# Fitting a minibinder to a Saccharospirillaceae sulfurtransferase

This site on a sulfurtransferase from Saccharospirillaceae posed a mixed chemical problem. Phenylalanines, prolines and a leucine lay close to acidic and basic side chains, so a binder had to cover nonpolar surface while accommodating charges that are costly to strip of water.

Target sequence: MSLTTDHQGFLLDAQHWTDDWAGATAGALGLPWQELDQQLVAALRQFYFTFDLSPPMRPLVKHIKTEFGPDIGNSIWLMHRYGESPARALALLAGLPKPKNCL

Starting minibinder, 93 residues: MSLLERMFWGMLRHFKRFVRRHRAGEDIEADKRRLLREARDVRREFPTEDVDELVDEIERNMGDDDAFEDAVWALLVALYHMVREERAAAARQ

All structures and binding effects described here were computed, not measured.

The starting binder met the target through helices 1 and 4. Each round made one or two swaps in the best design so far, called the reference.

## Round 1: position 77

Swapping V to Q at position 77, in helix 4, sent computed binding sharply down. Valine had nestled against target F47, P59, K62 and H63. Glutamine hydrogen-bonded to the P59 backbone but lost H63, and packing loosened elsewhere. A polar amide was probably a poor fit beside the phenylalanine and proline rings.

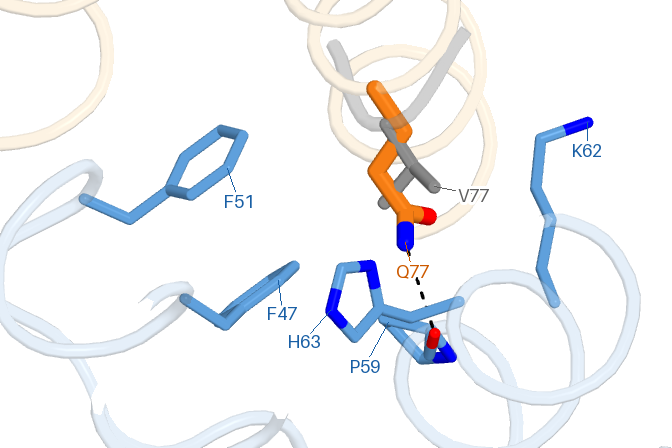
V to Q at position 77 near target F47, P59, K62 and H63, with the old side chain gray, the new one orange and target residues blue. The close-ups each come from a single predicted structure, whose polar contacts are dashed; some don't hold up in repeat predictions, and the text doesn't count them.

## Round 2: positions 74 and 84

With A to S at position 74 and R to H at position 84, both in helix 4, the design ranked lower. Serine, like alanine, only grazed target K62. Histidine gave up arginine's salt bridge to target E67 and hydrogen bond to Q46, the likelier cost, though neither swap was tested alone.

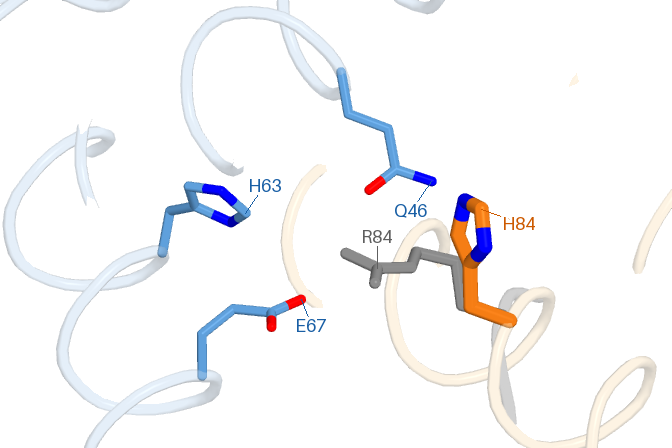
R to H at position 84, with target Q46, H63 and E67.

## Round 3: positions 70 and 73

Pairing D to E at position 70 with W to F at position 73 raised predicted affinity, and this design became the reference. On helix 4, phenylalanine kept tryptophan's contacts with target F47, F51, L53, P55, P56 and P59, while glutamate lay against target R58 where aspartate had formed a salt bridge. Helix 3 also engaged, its D50 and E57 bridging to target K62 and R58, respectively. The smaller ring may have let the binder settle differently, but the credit belonged to the pair.

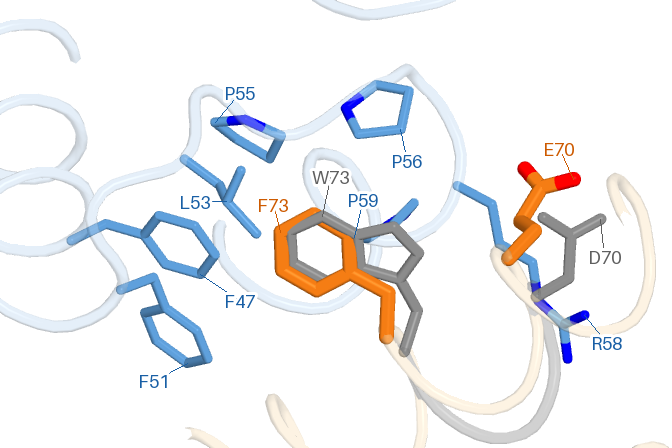
W to F at position 73 and D to E at position 70, with target F47, F51, L53, R58 and P59.

## Round 4: positions 12 and 50

After L to V at position 12 and D to E at position 50, predicted affinity fell steeply. Valine, in helix 1, still touched target F51, and glutamate kept the bridge to target K62. However, binder F73 and V77 lost target P55 and P59, respectively, suggesting a shift in the central packing.

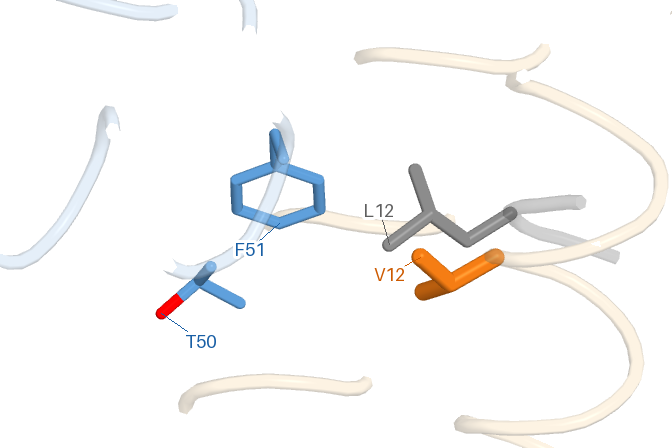
L to V at position 12, beside target T50 and F51.

## Round 5: positions 57 and 81

The design carrying E to R at position 57 and H to E at position 81 ranked far lower. Both helix 3 bridges, to target R58 and K62, disappeared. Glutamate at 81 hydrogen-bonded to target H63 and T66 but lost histidine's contact with E67. Each swap put a like charge near a former partner, so repulsion plausibly contributed.

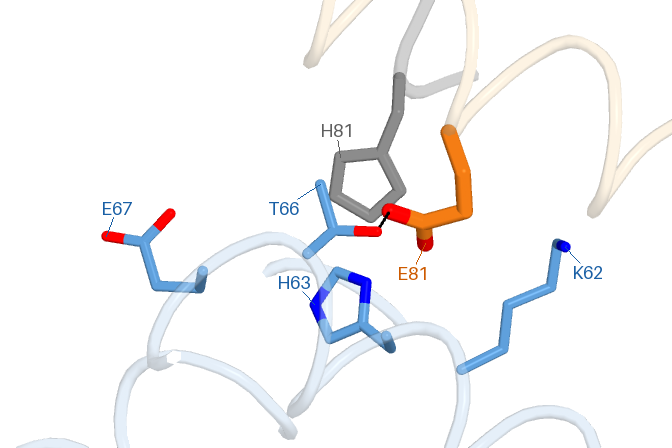
H to E at position 81, with target K62, H63, T66 and E67.

## Round 6: positions 8 and 76

Combining F to L at position 8 with L to F at position 76 drove computed binding far down. In helix 1, leucine kept target F51 but lost T50. In helix 4, the new phenylalanine found no stable partner where leucine had brushed target F51. Binder F73 lost F51 too, so relocating a ring apparently disturbed the aromatic cluster.

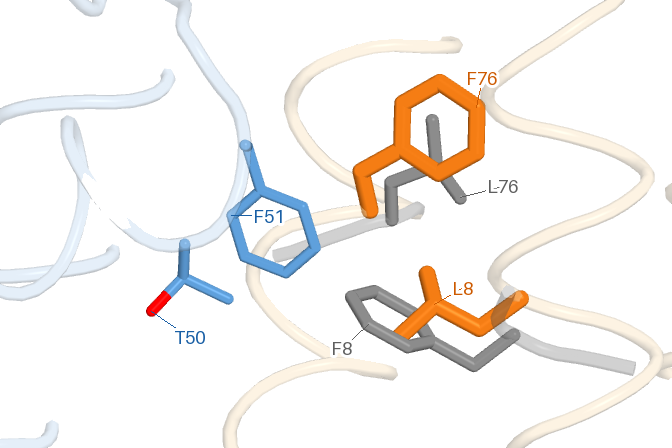
F to L at position 8 and L to F at position 76, near target T50 and F51.

## Round 7: position 73

A lone swap of F to V at position 73 caused a large fall in predicted affinity. Valine reached only target L53 and P59, giving up F47, F51, P55 and P56. It was presumably too small to span a patch that either aromatic ring had covered.

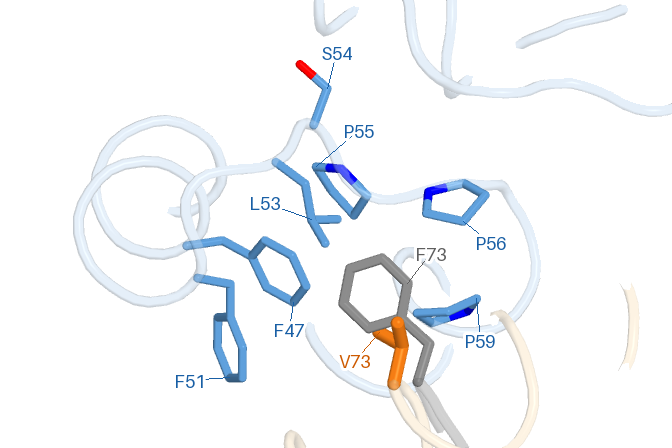
F to V at position 73, among target F47, F51, L53, P55, P56 and P59.

## Round 8: position 16

Changing K to R at position 16, in helix 1, left computed binding essentially level, and the reference kept lysine. The salt bridge to target D52 became a packing contact, suggesting that its exact geometry mattered little while a positive charge remained nearby.

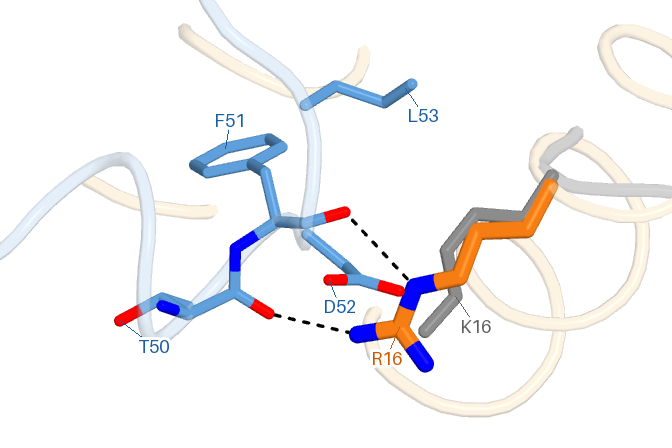
K to R at position 16, with target D52 and L53.

## Round 9: position 84

With R to Y at position 84, computed binding went down. Arginine's bridge to target E67 vanished, and tyrosine made no lasting contact. The long, positive side chain seemed to supply something a neutral ring could not.

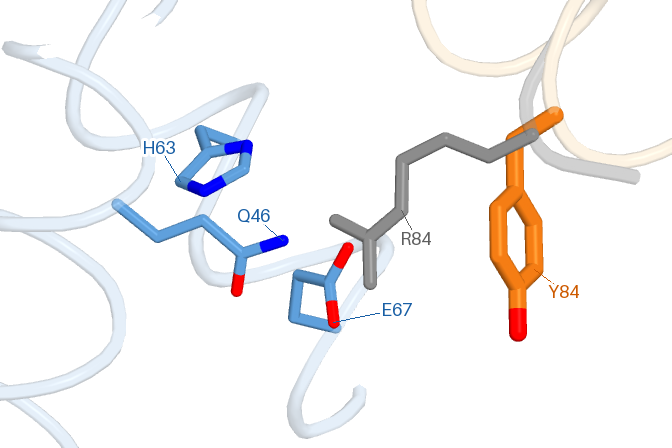
R to Y at position 84, near target Q46, H63 and E67.

## Round 10: positions 8 and 84

When F to L at position 8 accompanied R to L at position 84, the design ranked much lower. Neither leucine held a consistent contact, so the packing against target T50 and F51 and the bridge to E67 were both gone. Their separate costs could not be resolved.

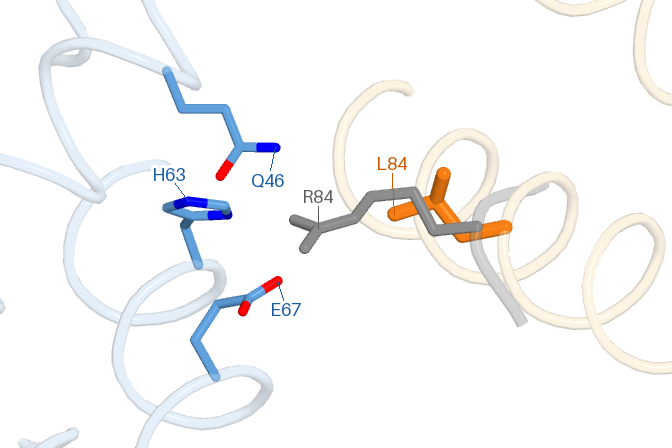
R to L at position 84, with target Q46, H63 and E67.

## Round 11: positions 70 and 81

Swapping E to D at position 70 and H to T at position 81 made predicted affinity fall sharply. Residue 70 left target R58 for a bridge to K100. Threonine still touched target T66 but lacked histidine's hydrogen bonds to H63 and E67, perhaps for want of reach.

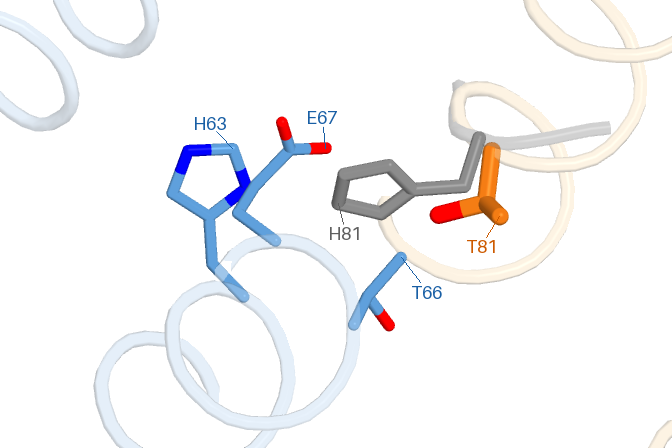
H to T at position 81, beside target H63, T66 and E67.

## Round 12: positions 76 and 78

Together, L to K at position 76 and A to Y at position 78 ranked far below the reference. The original helix 4 residues had only skimmed target F51 and K62. The variant could not be placed reliably on the target, leaving no contacts to interpret. Added charge and bulk may have upset the binder's own helix packing.

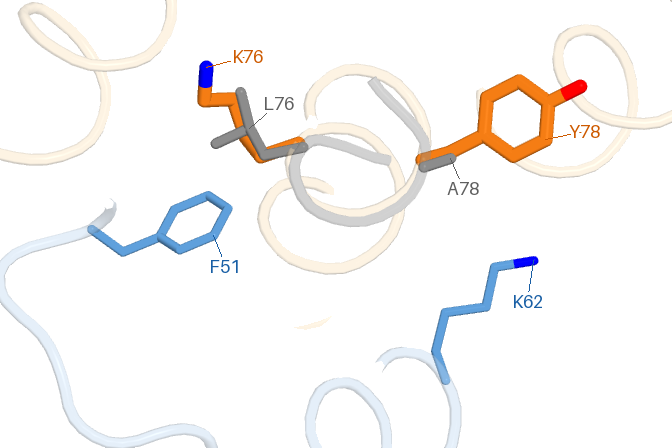
L to K at position 76 and A to Y at position 78, with target F51 and K62.

## Round 13: positions 12 and 80

Following L to Y at position 12 and Y to H at position 80, computed binding went down steeply. The new tyrosine stayed against target F51 and added a hydrogen bond to its backbone, while histidine, in helix 4, retained target T50 and F51. Binder W9 and F73 lost target T50 and P55, respectively, but the contacts did not fully explain so large a drop.

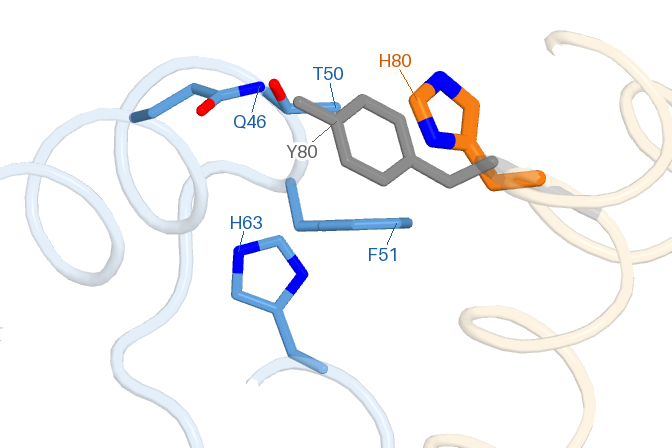
Y to H at position 80, near target Q46, T50, F51 and H63.

## Round 14: position 69

Reversing a helix 4 charge, E to R at position 69, lowered predicted affinity. Arginine touched target C102 and L103 and hydrogen-bonded to the C102 backbone, but the bridges from binder E69 and D66 to target K100 were lost. The new contacts apparently did not repay that loss.

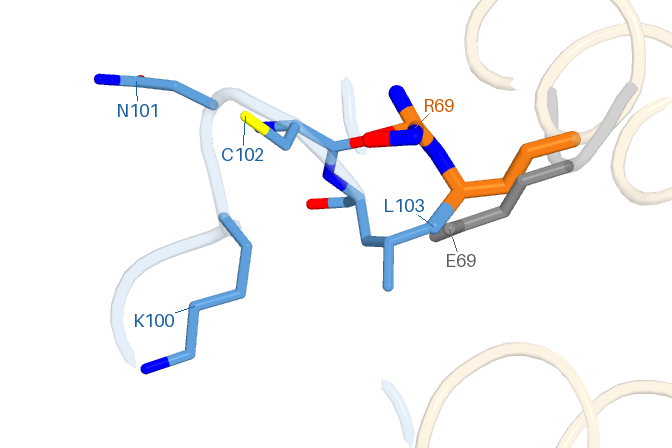
E to R at position 69, with target K100, C102 and L103.

## Round 15: position 74

With A to L at position 74, computed binding went up, and the swap joined the reference. Alanine had hardly reached target R58, P59 and K62; leucine packed against all three, and binder E70 gained a bridge to R58. Arginine and lysine have hydrocarbon stems, which together with the proline probably offered leucine a nonpolar ledge.

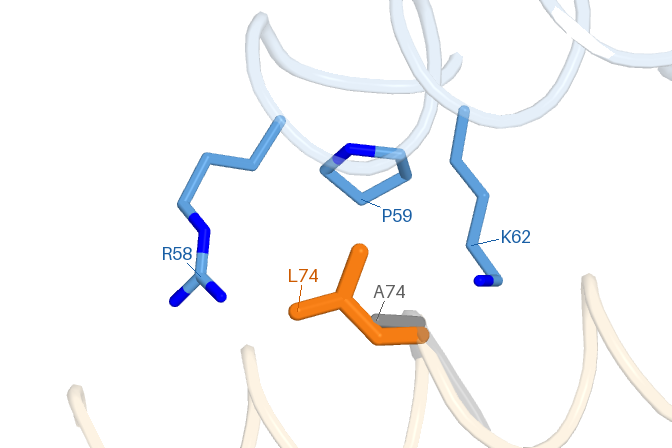
A to L at position 74, beside target R58, P59 and K62.

## Round 16: positions 74 and 81

The combination of L to F at position 74 and H to R at position 81 ranked much lower. Phenylalanine kept leucine's partners, but both helix 3 bridges broke and binder V77 lost target P59. Arginine retained target T66 while losing H63 and E67. Crowding by the ring, loss of the histidine, or both could have been responsible.

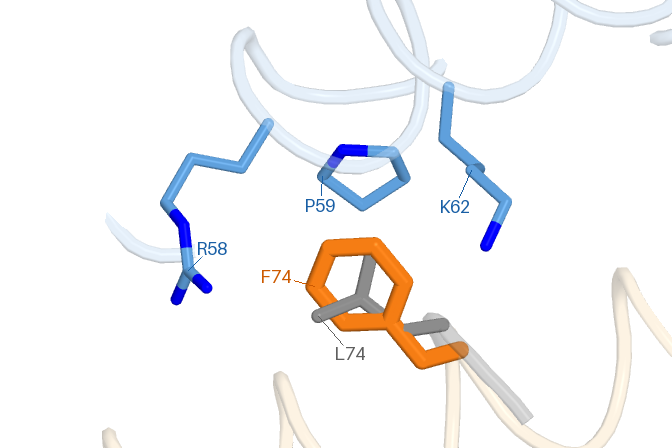
L to F at position 74, with target R58, P59 and K62.

## Round 17: position 57

After E to F at position 57, predicted affinity was about unchanged, and the reference kept glutamate. The ring lay against target R58 in place of the salt bridge, perhaps an even trade.

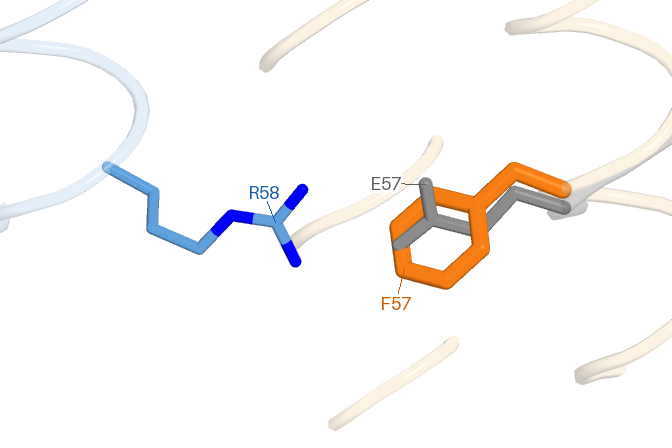
E to F at position 57, next to target R58.

## The resulting design

The best design came from round 15 and ranked far higher than the start. It carried D to E at position 70, W to F at position 73 and A to L at position 74.

Final sequence: MSLLERMFWGMLRHFKRFVRRHRAGEDIEADKRRLLREARDVRREFPTEDVDELVDEIERNMGDDDAFEEAVFLLLVALYHMVREERAAAARQ

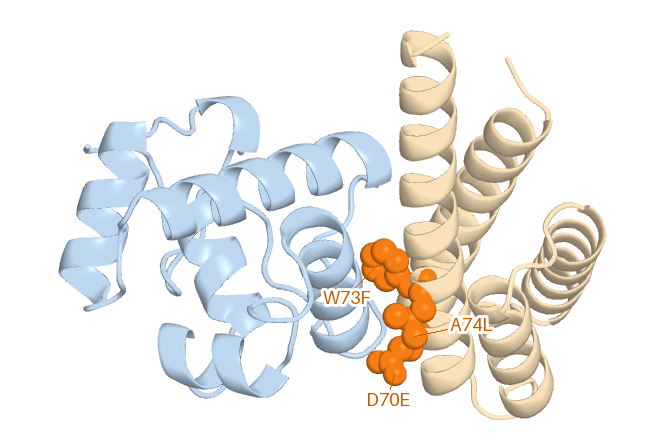
The final complex, with the target pale blue, the binder pale orange and side chains that differ from the start as orange spheres.

## What the predictions favored

The predictions favored a nonpolar center on binder helix 4: phenylalanine at 73 across the target's aromatic and proline patch, leucine at 74 along target R58, P59 and K62, and compact valine at 77. Binder F8, L12 and Y80 covered target F51, although these were only changed in paired swaps.

Around that center, modelled binding was best with histidine at 81 near target H63, arginine at 84 facing target E67, and acidic residues facing the target's K100, K62 and R58. Position 16 tolerated arginine, and position 57 phenylalanine.

Single swaps argued against shrinking 73 to valine, putting a polar amide at 77, reversing the charge at 69 or trading arginine for tyrosine at 84. Paired swaps also cautioned against replacing binder H81 or L76. New hydrogen bonds repeatedly failed to raise predicted affinity when existing packing or salt bridges were lost alongside them.